The target, a MoaD/ThiS family protein from the Asgard group: MKIRIIGFVKKYFGFEEKEVHFEGKKRLDEILDFTDVPVNLMAVIVNEKAAKIDQEVENTDKVIITQIVAGGC

The starting binder, an antibody Fv: VH: QVQLQQWGAGLLKPSETLSLTCAVYGGSFSRHYWSWIRQPPGKGLEWIGEILRGGIYNYNPSLKSRVTMSVDTSKNQFSLKVSSVTAADTAVYFCARHHKNAQEIEVWGKGTTVTVSS VL: QSVLTQPPSASGTPGQRVSISCSGSSSNDKIDDVWWYQQLPGTAPKLLIFDNDERPSGVPDRFSGSKSGTSASLAISGLRSEDEADYYCAAEVSPDTPGVFGTGTKVTVL

Predicted structure:
């Protein structure tokens, strides 16, 4: 599974890109620690679809975690 | 403060399996990445593998075929096995804790000297 | 395979400045998020610099890191006898593997 983190949220994970390998299905929040992350200020995207932090993922999935720009616009 | 204690057999014959254990005291086990690193005598440091969350392991590709890592969450321990050892596996082996999800290693064990007889 | 190259040794007299380079292979232009470790004789390594130029609490400010292009550097200003140690850079060179350590530099205080 390929993981990419974009924007200010990368400081909560300590990497920009990581590839992990596992068998079967796991929840994303079992793989990554979201405990101290401002989840309301980020978007989770799995295979180009919006997802929650508890999304079930597989080894072939592509995960992007990006900041939500909370503008005054 | 986190402390790491490590142990295992220090003298092996060729073809045996190296087995080391690291116990974690004074900190969260499930929120960090963990690693094994080795240092042959008079040589540099080499990452062997890392333990991610959720029972996920990444291994150094040059060692992957011979390396198995495991976790015992009930004891806050993680282990390293290296099969089919040779004299080239003679080294000091360190267990280590990463800074949360980061790649930098924050805490090192004291090391275990492993010698493989020729 | 990617290798982080350091000079095998560096030396100075007390009070001088010593610099240690860390460079990747010719095909690897990204050396981002470099770490530095100090290993005193007979001990486990200790984190000295992270994120290229950040110091953990308790590391003296005479240790500094920098990055330029495809290389990184550790500088020790005001060299002291207790700085005699091996120094290793480290960086991630592939997202699917553990990081890679540099070849190591032995610093000698004359």
């Amino acid at each position: 599974m390929k993981i990419r983190i974009i924007g200010f949220v990368k400081k909560y994970f300590g990497f920009e890109e990581k590839e992990v390998h596992f068998e079967g299905k796991k929840r994303l929040d079992e793989i990554l620690d979201f405990t101290d992350v401002p989840v309301n200020l980020m978007a989770v995207i799995v295979n180009e679809k919006a997802a929650k932090i508890d999304q079930e993922v597989e080894n072939t999935d592509k995960v992007i975690i990006t900041q939500i720009v909370a503008g005054g616009c | 403060q986190v402390q790491l204690q490590q142990w295992g057999a220090g003298l092996l014959k060729p073809s045996e399996t190296l087995s080391l254990t690291c116990a974690v005291y004074g900190g969260s086990f499930s929120r960090h990445y963990w690693s094994w690193i080795r240092q042959p005598p008079g040589k540099g440091l080499e990452w062997i593998g890392e333990i991610l969350r959720g029972g996920i392991y990444n291994y150094n590709p040059s060692l992957k075929s011979r390396v198995t890592m495991s976790v015992d969450t009930s004891k806050n321990q993680f282990s390293l096995k290296v099969s089919s050892v040779t004299a080239a596996d003679t080294a000091v082996y360190f267990c280590a804790r990463h800074h949360k999800n980061a790649q930098e290693i924050e805490v090192w064990g004291k090391g275990t000297t492993v010698t493989v007889s020729s | 395979q990617s290798v982080l190259t350091q000079p095998p040794s560096a030396s100075g007299t007390p009070g001088q400045r010593v610099s240690i380079s860390c460079s990747g292979s010719s095909s690897n232009d990204k050396i981002d998020d470099v770490w530095w470790y100090q290993q005193l004789p007979g001990t486990a390594p200790k984190l000295l610099i992270f994120d290229n130029d950040e110091r953990p609490s308790g590391v003296p400010d005479r240790f500094s890191g920098s990055k330029s292009g495809t290389s990184a550097s550790l500088a020790i200003s005001g060299l002291r006898s207790e700085d005699e140690a091996d120094y290793y850079c480290a960086a991630e060179v592939s997202p699917d593997t553990p990081g890679v350590f540099g070849t190591g530099t032995k610093v000698t205080v004359l």

Binder residues are marked HC (heavy chain) or LC (light chain) and numbered sequentially along each chain. All effects on binding, like the structures behind them, are computed rather than measured.

The site spans the target's E17–H21 strand, helical residues including E30 and I31, and nearby loops. The starting binder engages it mainly through CDR-H2. HC I56 rests on a largely nonpolar patch of target V20, F22, K26 and I31, and HC L52 also meets target V20. HC E50 forms a salt bridge with target K18, while HC R53 and HC G54 supply hydrogen bonds. LC P95 lies against target E17.

## Candidate 1

What happens with HC I56L/A102V, in CDR-H2 and CDR-H3?

Result: The candidate ranks worse than the start. It has no reliable pose, so its contacts are unknown. Leucine branches farther from the backbone than isoleucine and may fit the nonpolar patch less well, though the added bulk at HC 102 could also matter.

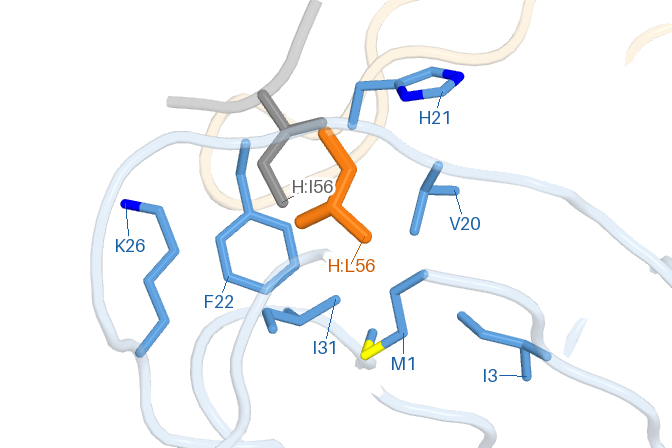
HC I56L near target V20, F22, K26 and I31, with the old side chain gray, the new one orange and target residues blue. Dashes in these pictures mark polar contacts in a single prediction; the discussion ignores those that don't recur across predictions.

## Candidate 2

How does HC R53H/G54S/N101K/Q103G fare in the same loops?

Result: Predicted affinity is about unchanged, and the start remains the running best. HC H53 loses arginine's contacts with target D29 and D33. However, HC S54 hydrogen-bonds to the target E30 backbone, and HC K101 meets target F13 and forms a salt bridge with target D33. Gains and losses plausibly cancel.

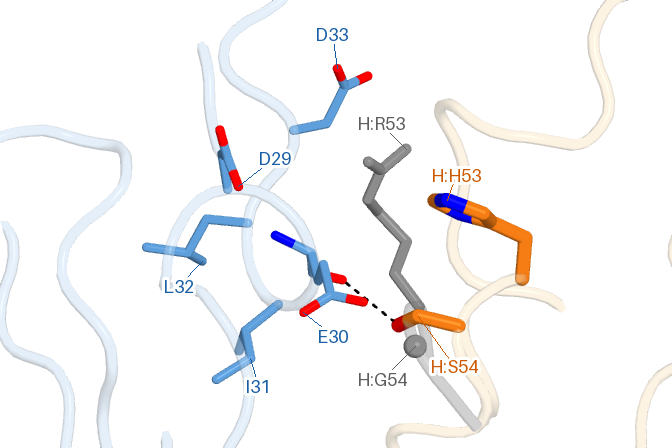
HC R53H/G54S beside target D29 through D33.

## Candidate 3

What comes of shortening two isoleucines, with HC I56V and LC I31S?

Result: Predicted affinity is much higher, and this becomes the running best. One carbon smaller, HC V56 still covers target V20, F22, K26 and I31, while HC K100 gains a hydrogen bond to the target K11 backbone. LC 31, in CDR-L1, has no lasting contact before or after. Valine may seat the loop more comfortably, but neither mutation is tested alone.

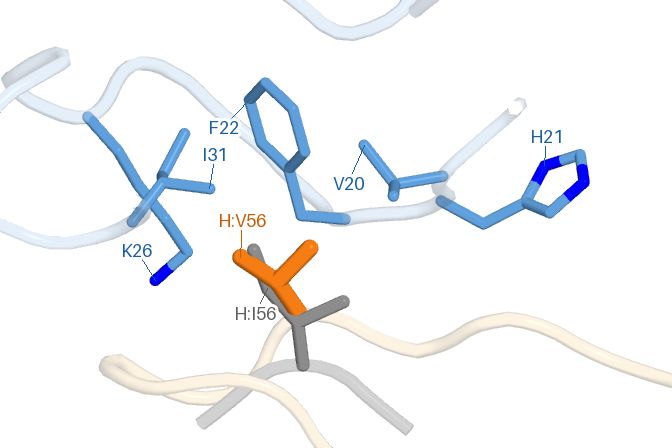
HC I56V among target V20, F22, K26 and I31.

## Candidate 4

Does LC D32N/S94N, in CDR-L1 and CDR-L3, make a difference?

Result: It ranks worse than the running best. LC N32 removes a negative charge near target E16, which gains a salt bridge with LC K30, and LC 94 stays out of contact. These changes look favorable and do not explain the outcome.

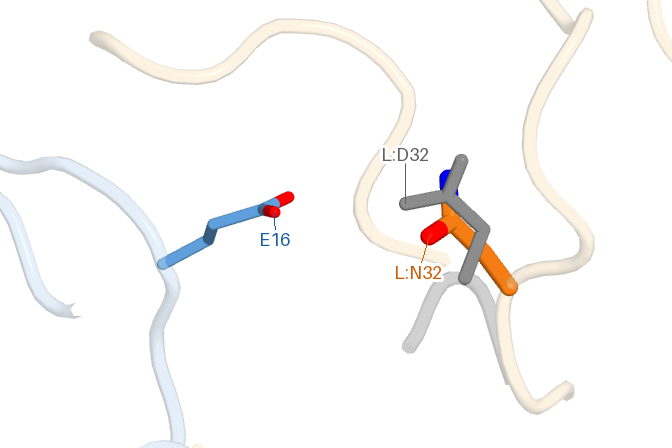
LC D32N near target E16.

## Candidate 5

What does HC R53Y/Y57F do in CDR-H2?

Result: The pair is expected to reduce affinity sharply, and no dependable pose emerges. In the running best, HC R53 forms a salt bridge with target D33, which tyrosine cannot replace. HC Y57 bonds to target H21 backbone to backbone, needing no hydroxyl, so the lost charge seems the likelier cause.

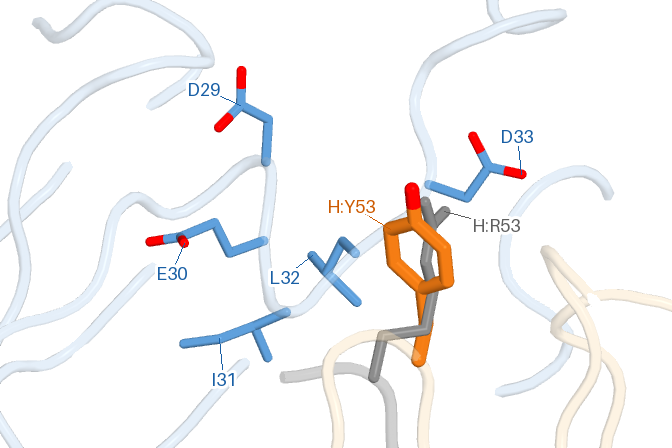
HC R53Y beside target D29 through D33.

## Candidate 6

How do HC R53K, which keeps the charge, and LC D29R compare?

Result: They rank far worse, with the binder's placement uncertain. Lysine lacks arginine's broad, flat end group and may pair less well with target D33. LC D29 has no stable target contact, but reversing its charge could disturb CDR-L1.

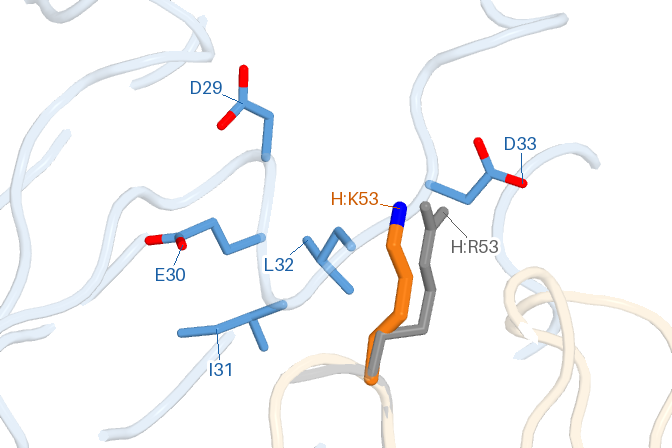
HC R53K near target D29 through D33.

## Candidate 7

What follows from HC R31Q/G54Q/V56W with LC D29K?

Result: Predicted affinity is far lower, and the pose is unresolved. Of the replaced residues, only HC G54, whose backbone bonds to target K26, and HC V56 engage the target steadily. Enlarging both may crowd CDR-H2 off the nonpolar patch.

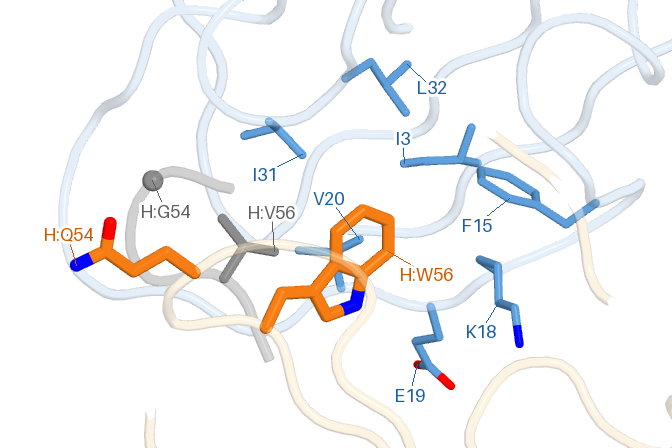
HC G54Q/V56W with target F15, K18, V20 and I31.

## Candidate 8

Where does HC R31L/E50R/N101I with LC S31A rank?

Result: It ranks far worse and yields no trustworthy pose. HC E50R replaces the salt-bridge partner of target K18 with a like charge, a plausible source of repulsion. HC N101I also alters a residue lying against target G14, so the cause may be shared.

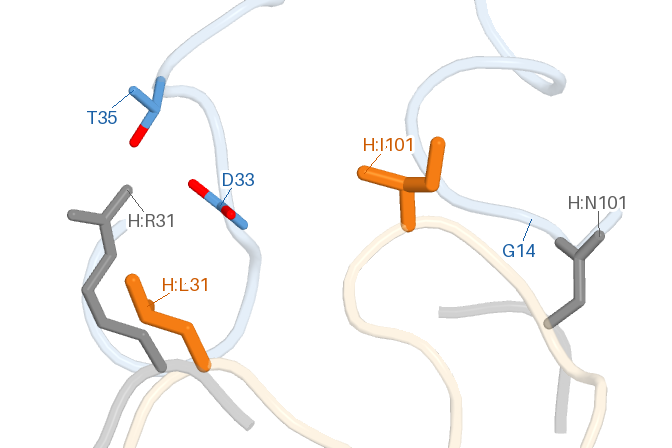
HC R31L/N101I laid onto the earlier design's pose, near target G14, D33 and T35.

## Candidate 9

What is the effect of HC R53N/V56F?

Result: These mutations are expected to reduce affinity greatly. The new contacts cannot be read reliably, but asparagine has no charge to offer target D33, and a phenyl ring may overfill the space that valine occupies.

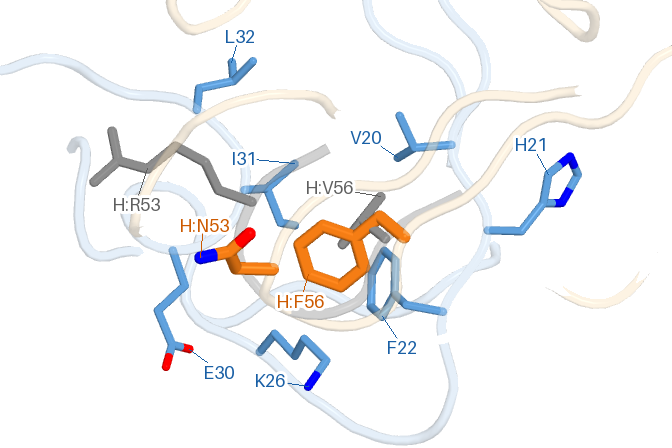
HC R53N/V56F with target V20, F22, K26 and I31.

## Candidate 10

How does the binder respond to HC Y33F/E50D/G54Y with LC D29G?

Result: Its predicted affinity is much lower, with no clear pose. The shorter aspartate at HC 50 may struggle to reach target K18, and tyrosine at HC 54 may distort the backbone that bonds to target K26. HC Y33, in CDR-H1, only grazes target D33 beforehand.

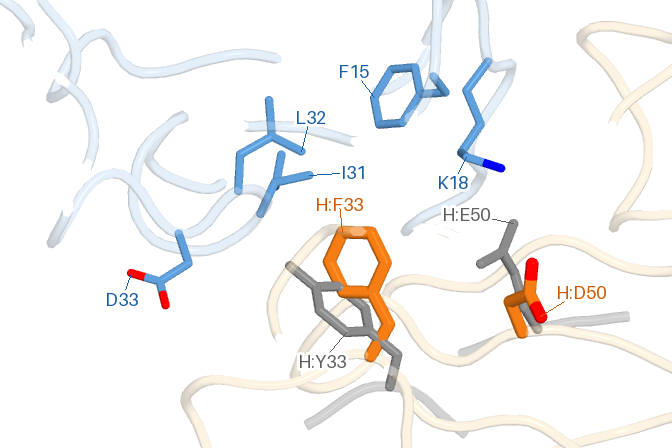
HC Y33F/E50D near target F15, K18, I31 and D33.

## Candidate 11

What about HC G55L, in CDR-H2, with LC S31N?

Result: The candidate ranks far worse and cannot be placed with confidence. HC G55 only brushes target H21, F22 and K26. Yet glycine allows turns that other residues strain to make, so it may matter for loop shape.

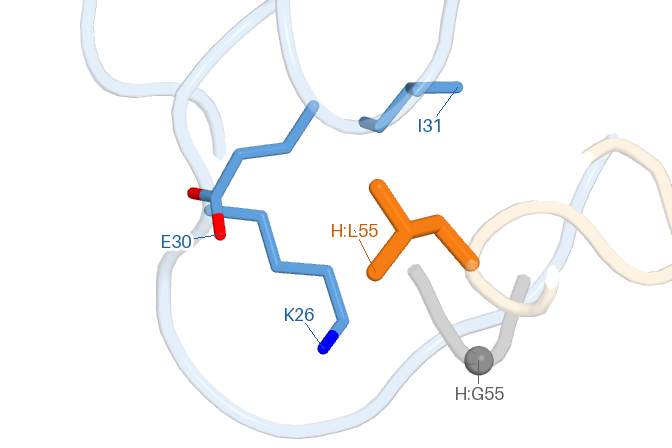
HC G55L laid onto the earlier design's pose, beside target K26, E30 and I31.

## Candidate 12

What happens when HC R31Q/N58D makes the binder more negative?

Result: Predicted affinity is far lower. HC N58, in CDR-H2, lightly touches target K18 and E19, so an aspartate could meet both attraction and repulsion. HC R31 has no steady contact to lose, and without a reliable pose the cause stays open.

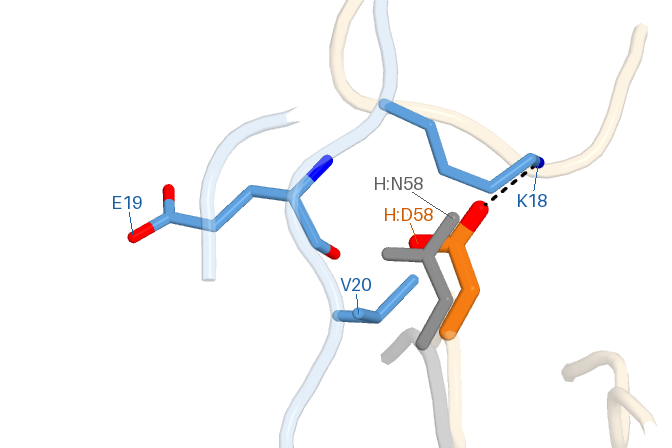
HC N58D beside target K18, E19 and V20.

## Candidate 13

How does HC G55V fare alongside LC D29Y?

Result: A large reduction in affinity is expected, and the pose is again uncertain. Valine branches next to the backbone and restricts its angles, which fits the idea that CDR-H2 needs glycine's freedom here. The LC mutation may contribute too.

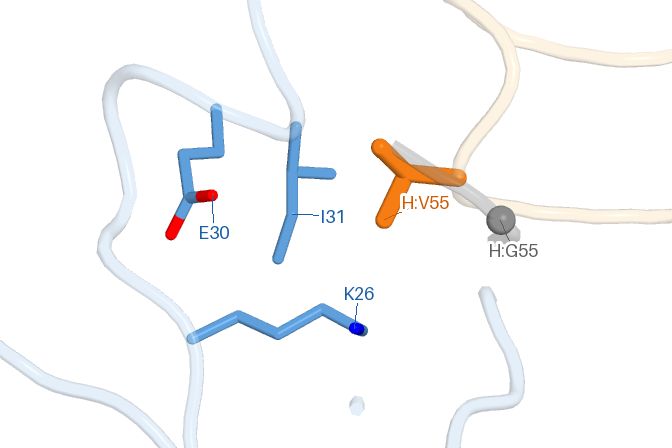
HC G55V near target K26, E30 and I31.

## Candidate 14

What do HC N58D/A102E and LC D29K/D96Y do together?

Result: They rank far worse. HC D58 forms a salt bridge with target K18, and LC Y96 removes a like charge near target E19. But the binder shifts, separating HC K64 from target H21 and breaking the bond between HC K100 and the target K11 backbone. These losses may outweigh the local gains.

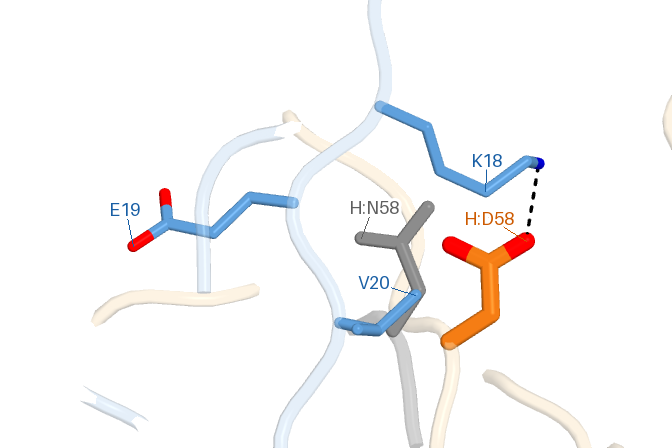
HC N58D with target K18, E19 and V20.

## Candidate 15

What if isoleucine returns, in HC V56I/A102G?

Result: Predicted affinity is lower. The pose moves, and HC I56 retains target V20, F22 and I31 but loses target K26. The HC R53 salt bridge to target D33 and the HC Y57 backbone bond to target H21 also disappear. This supports valine as the closer fit, although glycine may also loosen CDR-H3.

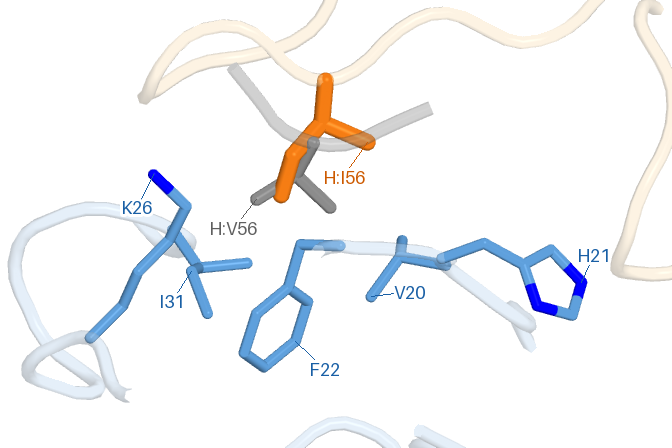
HC V56I among target V20, F22, K26 and I31.

## Candidate 16

How does HC G54S/N58V with LC D32N/T97G compare?

Result: It ranks better, and all four mutations pass into the running best. HC V58 settles against target K18 and V20, suggesting that a nonpolar group suits the lysine's hydrocarbon stem and the nearby valine. HC R31 gains salt bridges with target D33 and D36, although HC S54 loses the backbone bond to target K26. LC N32 removes a like charge near target E16, and LC G97 skims target K18. No single mutation can take the credit.

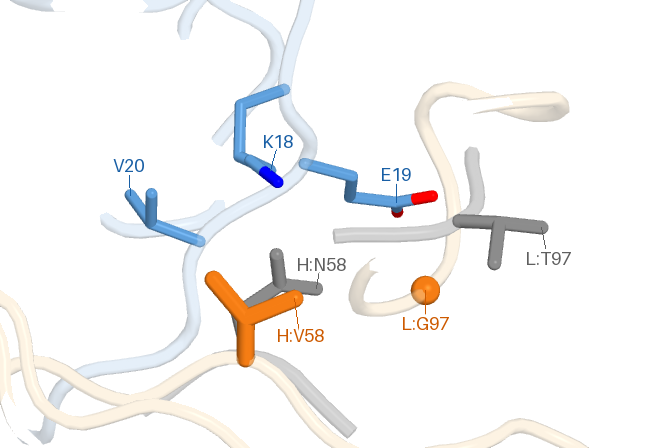
HC N58V and LC T97G beside target K18, E19 and V20.

## Candidate 17

What comes of HC L52N, in CDR-H2, with LC D96T, in CDR-L3?

Result: The pair is expected to enhance affinity and is carried into the running best. HC 52 trades nonpolar contact with target F15 for a hydrogen bond to the target E30 backbone. HC Y33 moves its hydrogen bond from the backbone of target F13 to that of target I31, and HC S54 bonds to target K26. LC 96 still only grazes target E19, but is now neutral. Both the polar network and reduced repulsion may help.

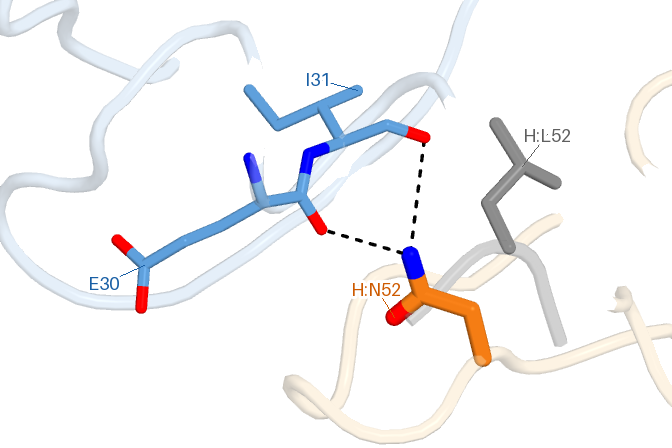
HC L52N near target E30 and I31, with the old binder laid onto the new pose.

## Candidate 18

What does HC G55T/V56W do in this setting?

Result: Predicted affinity is far lower. HC T55 bonds to the target E30 backbone, while HC W56 bonds to the target I31 backbone and lies against target K18, V20 and I31. Meanwhile, HC Y33, HC N52 and HC S54 lose their bonds to target I31, E30 and K26, respectively. The larger residues seem to displace a more favorable network.

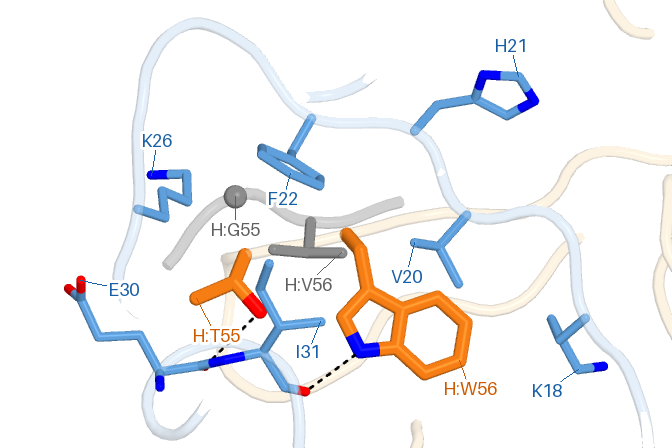
HC G55T/V56W with target K18, V20, E30 and I31.

## The overall best

Candidate 17 ranks far better than the start and has a confidently predicted interface. It carries HC L52N/G54S/I56V/N58V and LC I31S/D32N/D96T/T97G.

Its sequence: VH: QVQLQQWGAGLLKPSETLSLTCAVYGGSFSRHYWSWIRQPPGKGLEWIGEINRSGVYVYNPSLKSRVTMSVDTSKNQFSLKVSSVTAADTAVYFCARHHKNAQEIEVWGKGTTVTVSS VL: QSVLTQPPSASGTPGQRVSISCSGSSSNDKSNDVWWYQQLPGTAPKLLIFDNDERPSGVPDRFSGSKSGTSASLAISGLRSEDEADYYCAAEVSPTGPGVFGTGTKVTVL

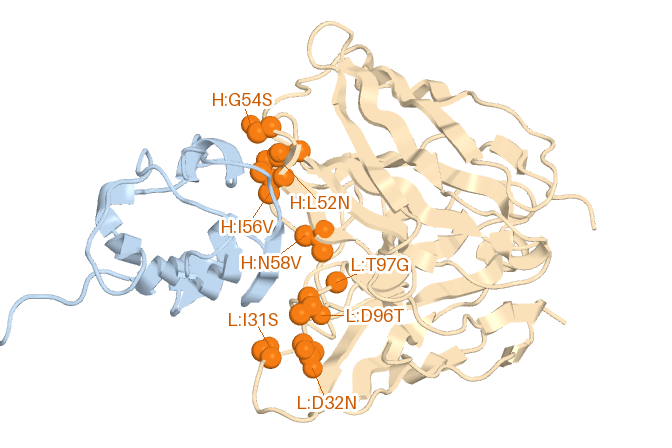
The final complex, with the target pale blue, the binder pale orange and side chains that differ from the start as orange spheres.

## What this target wants

The predictions favor a compact CDR-H2 with small nonpolar side chains: HC V56 on target V20, F22, K26 and I31, and HC V58 on target K18 and V20. Around them they favor polar partners. HC E50 pairs with target K18, HC N52 and HC S54 bond to the target E30 backbone, and HC Y33 bonds to the target I31 backbone.

Backbone pairing extends the modelled interface, joining HC Y57 to target H21, LC P95 to target E19 and HC A102 to target F13. Basic and polar residues meet the acidic edges: HC K100 pairs with target D36 and LC K30 with target E17, while HC R31 and HC N101 contact target D33.

Because mutations always come in groups, preferences at single positions remain inferences. The predictions favor keeping glutamate at HC 50, arginine at HC 53 and glycine at HC 55. They argue against large residues at HC 54, anything bulkier than valine at HC 56, aspartate at HC 58, and new contacts gained at the expense of several existing hydrogen bonds.